Student: The target, a HalX domain-containing protein, mixes oily side chains with many acidic ones. How does a binder cover the first kind without stranding the charges of the second away from water?

Target: MCLVTAMSTDTEPAGVVEDESFFRTLVEKLLGLSSFGDQSRQFFAISRKIATLESEKRASELEDNDTYRQLVARREELDTDLDDAVGGMDDDDLEAAFRDL

Starting minibinder: PPLSEEERRELRRLLFRIGMEQVPGAHQFLYRFARHRLRKIFRRARSGEELEEAVERLIRLVRRMMERIEDFYRKVERLVQ

Co-folded model of the target and the binder:
Amino acid sequence: MCLVTAMSTDTEPAGVVEDESFFRTLVEKLLGLSSFGDQSRQFFAISRKIATLESEKRASELEDNDTYRQLVARREELDTDLDDAVGGMDDDDLEAAFRDL
Amino acid sequence: PPLSEEERRELRRLLFRIGMEQVPGAHQFLYRFARHRLRKIFRRARSGEELEEAVERLIRLVRRMMERIEDFYRKVERLVQ
Repeated sequence: MCLVTAMSTDTEPAGVVEDESFFRTLVEKLLGLSSFGDQSRQFFAISRKIATLESEKRASELEDNDTYRQLVARREELDTDLDDAVGGMDDDDLEAAFRDL
Repeated sequence: PPLSEEERRELRRLLFRIGMEQVPGAHQFLYRFARHRLRKIFRRARSGEELEEAVERLIRLVRRMMERIEDFYRKVERLVQ
């Protein structure tokens, strides 16, 4: 009896959660955030690898290290891509991006 | 064709797993946005008053978005229960 009363006051928002259109919209939003999240994870993973190499090797050894140079170049590419993803947005764009979370 | 109830349940579980992986990404997204906006504020402000107003607006916006990320995290946690 109390459960039924509570459900009747709370049920209207819950119906939107189960709508097929809502699920498709949510998937599209999560995929967009997933792509940014993947690039962010790559940026931090590469940054950790770079920090490890810098802690273990002298600067002269790093200059000749192809792996180090490739990691630094990839980090710069990811940093640029992440900044480009947000750089053109205004406040309304940011609010829209987070509105459906 | 419409999704069955079992298919909707499985989709909800998948979306939950994806959502929990995206919370750190949302924080990073917000950080980079705030950094870019702050740089624009410093370049464009023509007075100390204009600067202070713009920074205060940015701080309020960031706080609102942090609250949405936290609310999203709580919503995702409830789906497991």

Tutor: We can follow that swap by swap, comparing each step with the reference, the best design so far. All structures and outcomes here are computed, not measured. Swapped residues always belong to the binder.

Student: The start has no reliable pose, so its contacts are unknown. Is Phe29→Ile, in the first helix, predicted to bind more strongly or more weakly?

Tutor: Neither; it comes out about equal. Ile29 rests on target Phe36 and Phe98, but the start remains the reference.

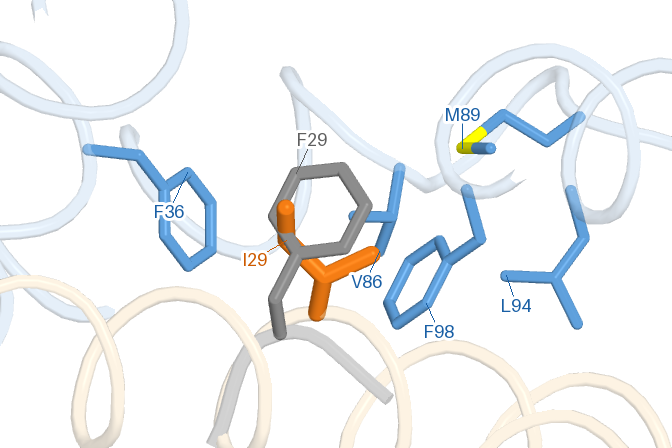
Phe29→Ile near target Phe36 and Phe98, with the old side chain gray, the new one orange and target residues blue. The close-ups each come from a single predicted structure, whose polar contacts are dashed; the discussion ignores those that don't recur across predictions.

Student: Take Pro2→Ala, Leu15→Phe, Ala26→Glu and Leu61→Ala, spanning the opening loop and both helices. Does predicted binding drop?

Tutor: Yes, it drops. With no dependable pose before or after, contacts cannot explain why.

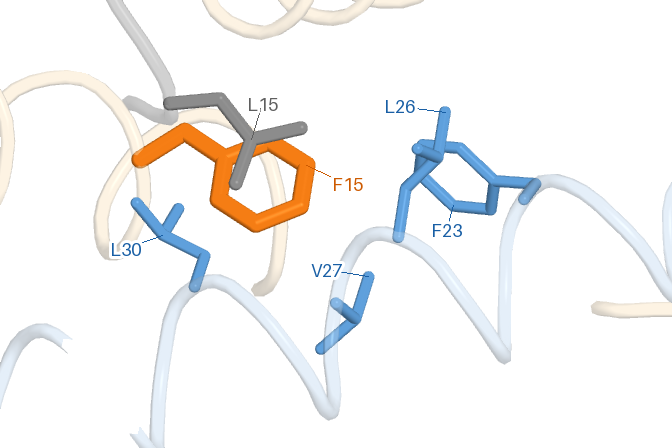
Leu15→Phe near target Phe23, Leu26, Val27 and Leu30.

Student: Does the modelled grip tighten with Arg35→Leu, Leu61→Ala and Phe72→Ala?

Tutor: Seemingly not; it loosens, and the pose stays uncertain. Trimming two large hydrophobic side chains may remove useful packing.

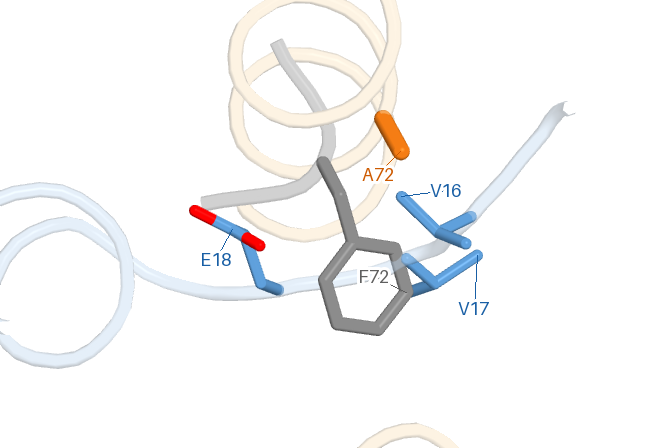
Phe72→Ala near target Val16, Val17 and Glu18, with the old binder laid onto the new pose.

Student: And Phe29→Leu: stronger or weaker in the prediction?

Tutor: Stronger, and it becomes the reference. Leu29 meets target Phe36 and Phe98, as isoleucine does, so shape probably matters. Leucine branches farther from the backbone and suits a helix better.

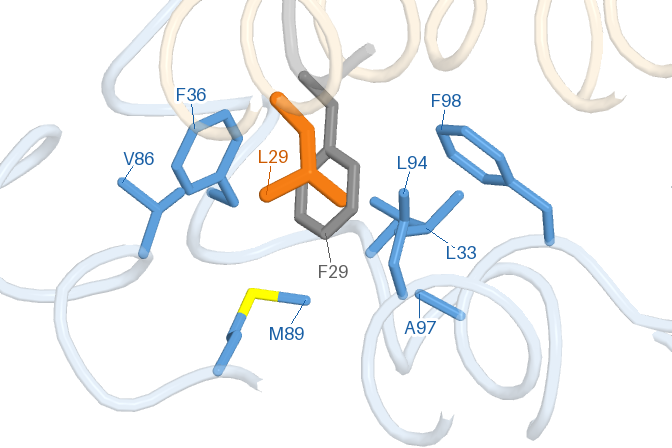
Leu29 from Phe29→Leu among target Phe36, Val86, Met89 and Phe98.

Student: Binder Glu21 has a backbone hydrogen bond with target Arg41. Does expected binding fall with Glu21→Ser?

Tutor: No, it holds steady, and the reference stays. The bond survives, which suggests the acidic side chain adds little here.

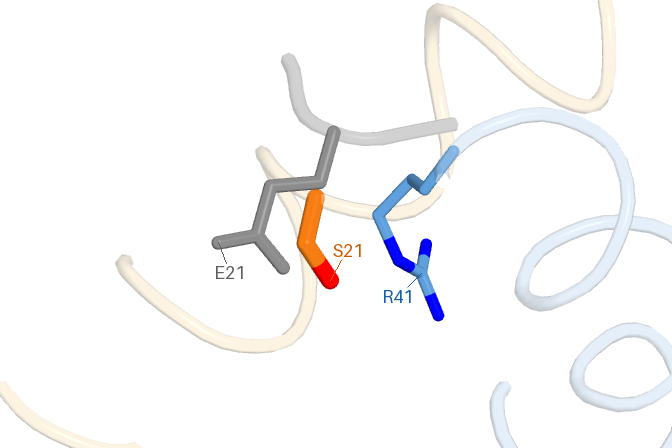
Glu21→Ser beside target Arg41.

Student: Binder Gly25 only grazes target Phe36, Gly37 and Ser40. Is Gly25→Ala predicted to hold more tightly?

Tutor: Seemingly yes, by a wide margin, making it the reference. Ala25 only brushes target Leu33, Phe36 and Gly37, but binder Leu3 and Arg8 now reach target Phe23, and binder Leu15 meets target Leu30. Alanine probably steadies the helix where glycine leaves it flexible.

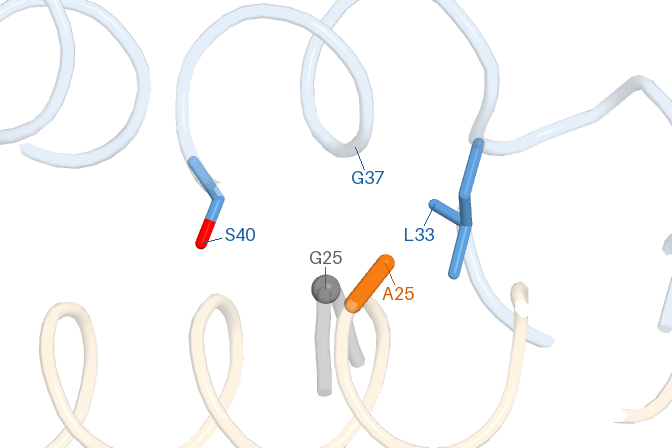
Gly25→Ala beside target Leu33, Gly37 and Ser40.

Student: Consider Ala26→Lys, Gln28→Arg, Leu30→Asn and Phe72→Glu. Between them, the old residues cover target Leu30, Phe44, Leu94, Phe98 and Leu101. Stronger or weaker, as modelled?

Tutor: Far weaker, with no trustworthy pose. Putting polar groups against oily surfaces is probably costly, though no single swap can be blamed.

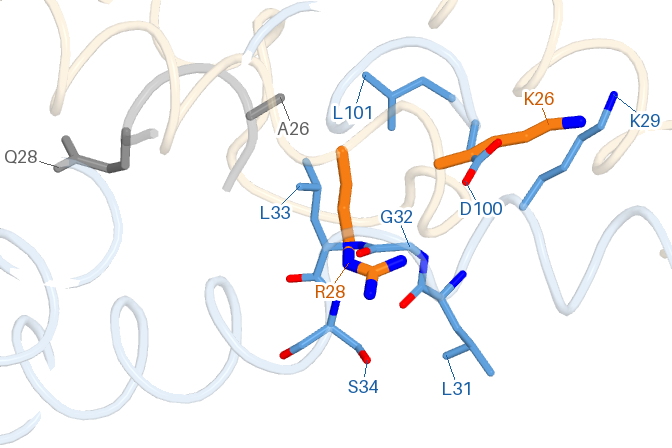
Gln28→Arg and Ala26→Lys near target Lys29, Leu33 and Leu101, with the variant laid onto the earlier pose.

Student: Now Gln22→Arg, Ala25→Leu, Arg32→Gln and Leu61→Tyr. Gln22 touches target Leu30, Ala25 sits near target Gly37, Arg32 pairs with target Asp79 and Asp83, and Leu61 lies on target Asp91 and Leu94. Does predicted binding drop?

Tutor: Yes, steeply, and the pose becomes uncertain. Glutamine cannot make those salt bridges, and the larger replacements may crowd the interface.

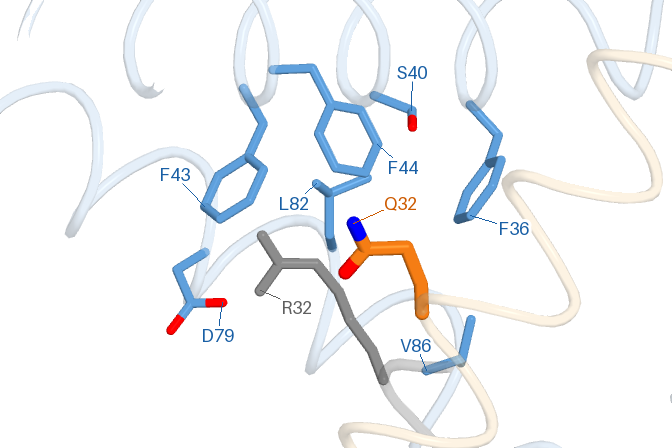
Arg32→Gln near target Phe36, Asp79, Leu82 and Val86.

Student: What about Leu29→Asn, Phe33→Trp, Arg68→Tyr and Arg74→Glu? Leu29 and Phe33 cover a target patch including Phe36, Met89 and Leu94, Arg68 pairs with target Glu95, and Arg74 has no steady partner. A tighter modelled hold?

Tutor: Seemingly not; it is much looser, with no settled pose. Asparagine in an oily patch and a lost charge pair are both plausible causes.

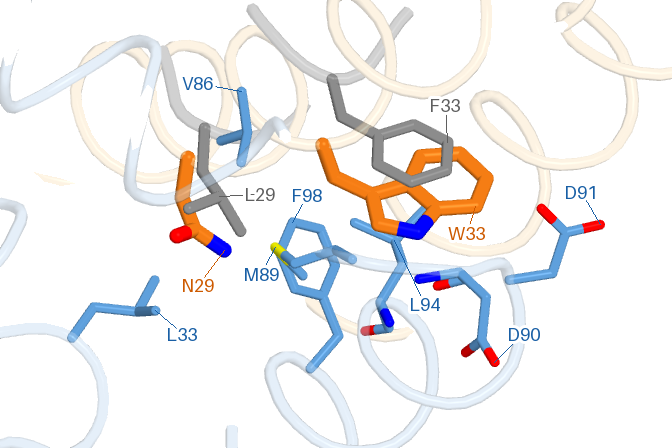
Leu29→Asn and Phe33→Trp near target Met89, Leu94 and Phe98, with the variant laid onto the earlier pose.

Student: Gln22→His alone replaces the residue lying on target Leu30. Is that predicted stronger or weaker?

Tutor: Much weaker. His22 leans on target Leu33 instead, while binder Leu3 and Arg8 leave target Phe23 and Arg8 loses its salt bridge to target Glu18. The rigid ring may fit poorly where a flexible amide can adapt.

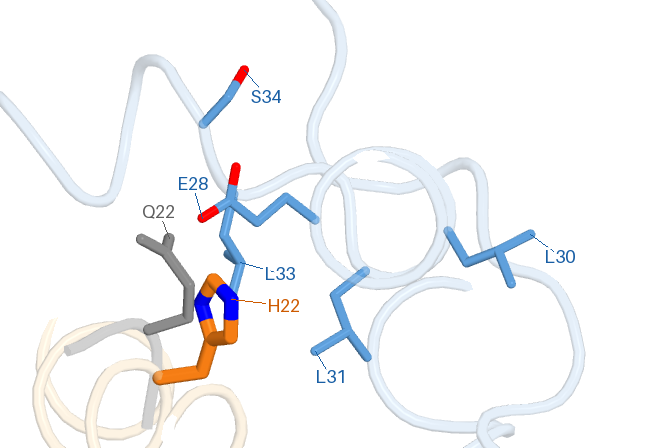
Gln22→His near target Leu30, Leu31 and Leu33.

Student: Take Pro24→Ala, Gln28→Asp, Lys75→Leu and Gln81→Pro. Gln28 rests on target Phe44, Lys75 skims target Leu101, and the others lack steady contacts. Does expected binding fall?

Tutor: No, it climbs, and all four carry forward. The pose shifts: Ala24 grazes target Phe44, Asp28 adds a hydrogen bond to target Ser40, and Leu75 packs against target Phe22 and Lys29. Binder Gln22 bonds to the target backbone, though Leu3 and Arg8 let go of target Phe23. Removing a helix proline and adding an oily contact could both help, but neither is isolated.

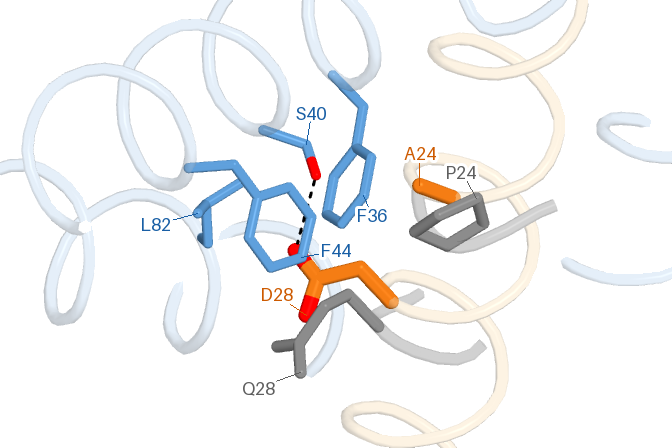
Gln28→Asp and Pro24→Ala near target Ser40 and Phe44.

Student: Ala24→Arg, Asp28→Asn and Leu61→Phe alter those contacts with target Phe44 and Ser40, plus Leu61's with target Asp91, Leu94 and Glu95. Does the modelled grip tighten?

Tutor: Seemingly not; it slackens. Arg24 approaches target Arg48, a like charge, Asn28 lacks the bond to target Ser40, and Phe61 loses target Glu95. Any of these could contribute.

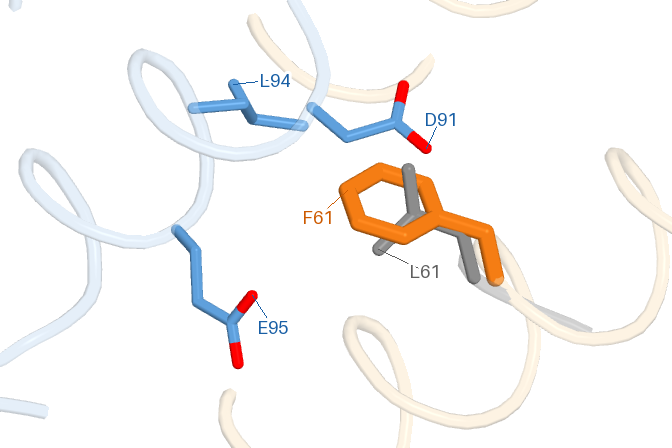
Leu61→Phe beside target Asp91, Leu94 and Glu95.

Student: Ala24 hardly reaches target Phe44. Is Ala24→Phe a stronger or weaker predicted binder?

Tutor: A weaker one. The ring does pack against target Phe44, but binder Gln22 and Asp28 lose hydrogen bonds. Bulk here probably nudges the helix out of place.

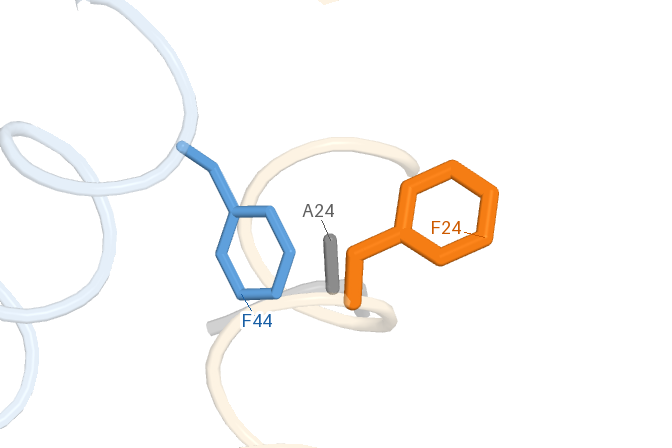
Ala24→Phe beside target Phe44.

Student: Binder Arg12 lightly touches target Glu18. Does computed binding drop with Arg12→Trp?

Tutor: Yes, despite Trp12 reaching target Phe23. The contacts don't clearly explain it, though a positive charge may suit this acidic loop better.

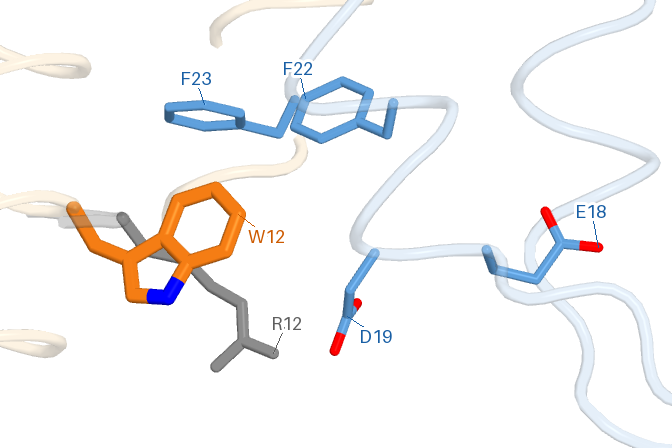
Arg12→Trp near target Glu18, Asp19, Phe22 and Phe23.

Student: Binder Arg68 lies on target Phe98 and bonds to its backbone. Is Arg68→Trp expected to hold more tightly?

Tutor: Seemingly not; its hold weakens. Trp68 keeps the packing but not the hydrogen bond, and binder Gln22 loses backbone bonds too. Arginine's polar tip appears to matter.

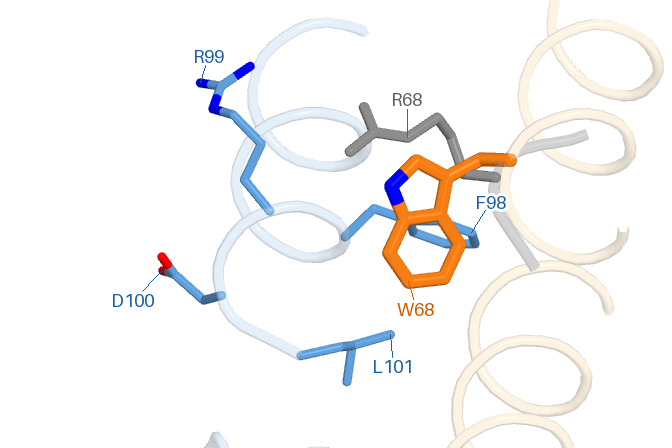
Arg68→Trp near target Phe98, Arg99 and Leu101.

Student: Leu61→Trp changes only the residue against target Asp91, Leu94 and Glu95. Stronger or weaker, by prediction?

Tutor: Far weaker. Like phenylalanine, tryptophan loses target Glu95, and distant contacts go too, including binder Leu15 on target Leu26. The large ring may pry the surfaces apart.

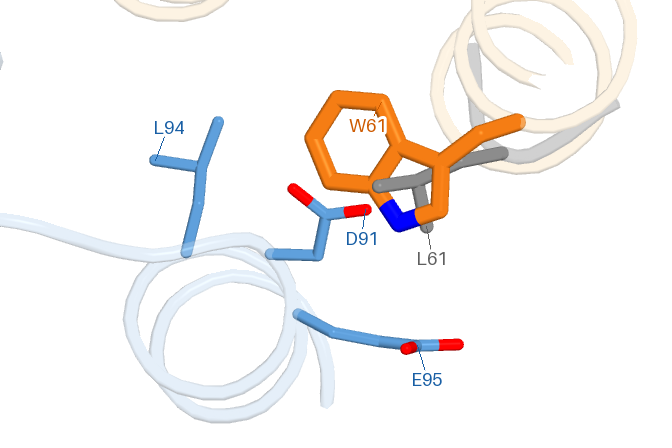
Leu61→Trp beside target Asp91, Leu94 and Glu95.

Student: Consider Arg17→Pro, Ile18→Ala and His36→Ser. Arg17 has no steady partner, Ile18 touches target Leu30, and His36 touches target Gly87. Does modelled binding decline?

Tutor: No, it rises, giving a new reference. Pro17 stays out of contact, Ala18 keeps target Leu30, and Ser36 skims target Val86 and Gly87. Binder Leu3 regains target Phe23, and Arg8 reaches target Val17. Smaller side chains may let the helix settle closer, but the credit cannot be divided.

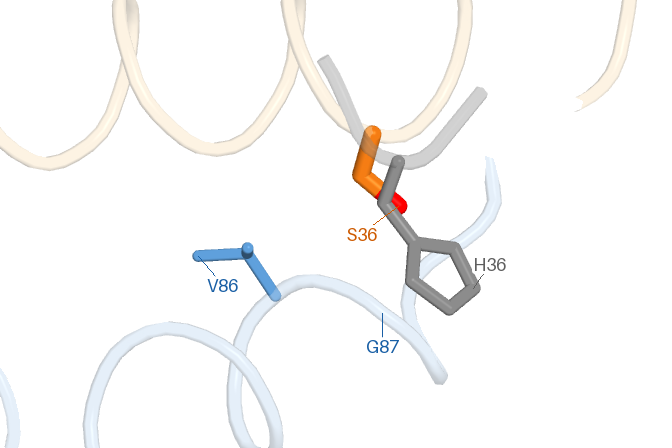
His36→Ser beside target Val86 and Gly87.

Student: Now Arg32→Lys, Phe33→His and Leu79→Thr. Arg32 pairs with target Asp79 and Asp83 and lies on target Phe36. Phe33 covers target Met89, Asp90 and Leu94, and Leu79 covers target Phe22 and Leu26. A tighter predicted grip?

Tutor: Seemingly not; it loosens greatly. Lys32 keeps the salt bridges but loses target Phe36 and a bond to the backbone of target Asp79. Thr79 loses target Leu26. His33 adds a hydrogen bond to target Asp91, which apparently cannot offset the thinner hydrophobic cover.

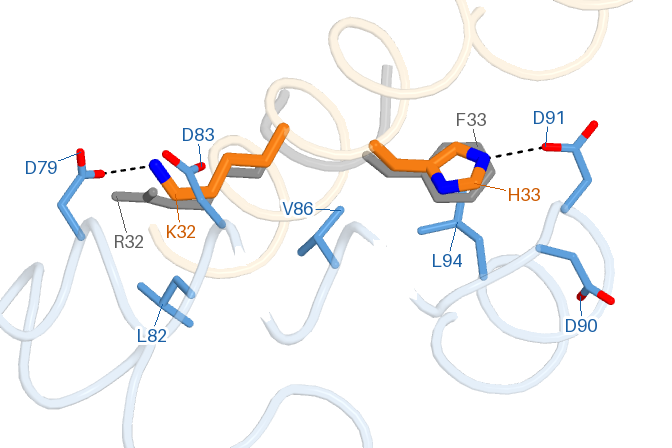
Arg32→Lys and Phe33→His near target Asp79, Asp83, Asp91 and Leu94.

Student: Binder Arg68 now pairs with target Glu95 while resting on target Phe98. Is Arg68→Phe predicted stronger or weaker?

Tutor: Much weaker. The binder takes a different pose, with Phe68 on target Lys29, Leu33 and Met89. As with tryptophan, a ring seems unable to replace arginine's polar anchoring.

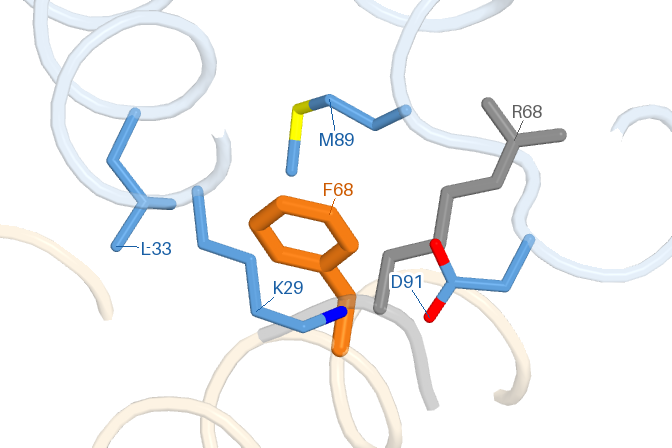
Arg68→Phe near target Lys29, Leu33 and Met89, with the old binder laid onto the new pose.

Student: Which design is best overall?

Tutor: The one carrying Phe29→Leu, Gly25→Ala, Pro24→Ala, Gln28→Asp, Lys75→Leu, Gln81→Pro, Arg17→Pro, Ile18→Ala and His36→Ser. It is predicted to bind far better than the start, with a confidently modelled interface.

Final sequence: PPLSEEERRELRRLLFPAGMEQVAAAHDLLYRFARSRLRKIFRRARSGEELEEAVERLIRLVRRMMERIEDFYRLVERLVP

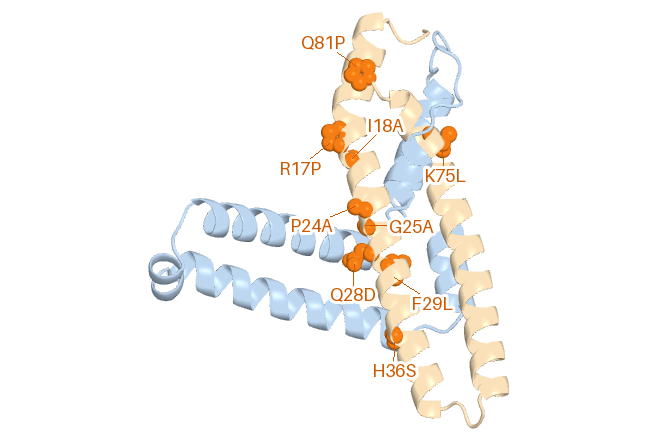
The final complex, with the target pale blue, the binder pale orange and side chains that differ from the start as orange spheres.

Student: So what does this target want?

Tutor: The predictions favor hydrophobic cover bordered by matched charges. Binder Leu29, Phe33, Leu61 and Met65 cover the target patch around Phe36, Met89, Leu94 and Phe98. Binder Leu15, Phe72, Leu75 and Leu79 cover the one around target Phe22, Phe23 and Leu26.

They favor binder arginines facing the acids: Arg32 at target Asp79 and Asp83, Arg68 at target Glu95, and Arg12 at target Glu18. Binder Gln22 and Asp28 supply hydrogen bonds, while alanine suits binder positions 24 and 25.

They disfavor aromatic rings at binder positions 12, 22, 24, 61 and 68 and, less certainly because those swaps come in groups, polar replacements in the oily patches.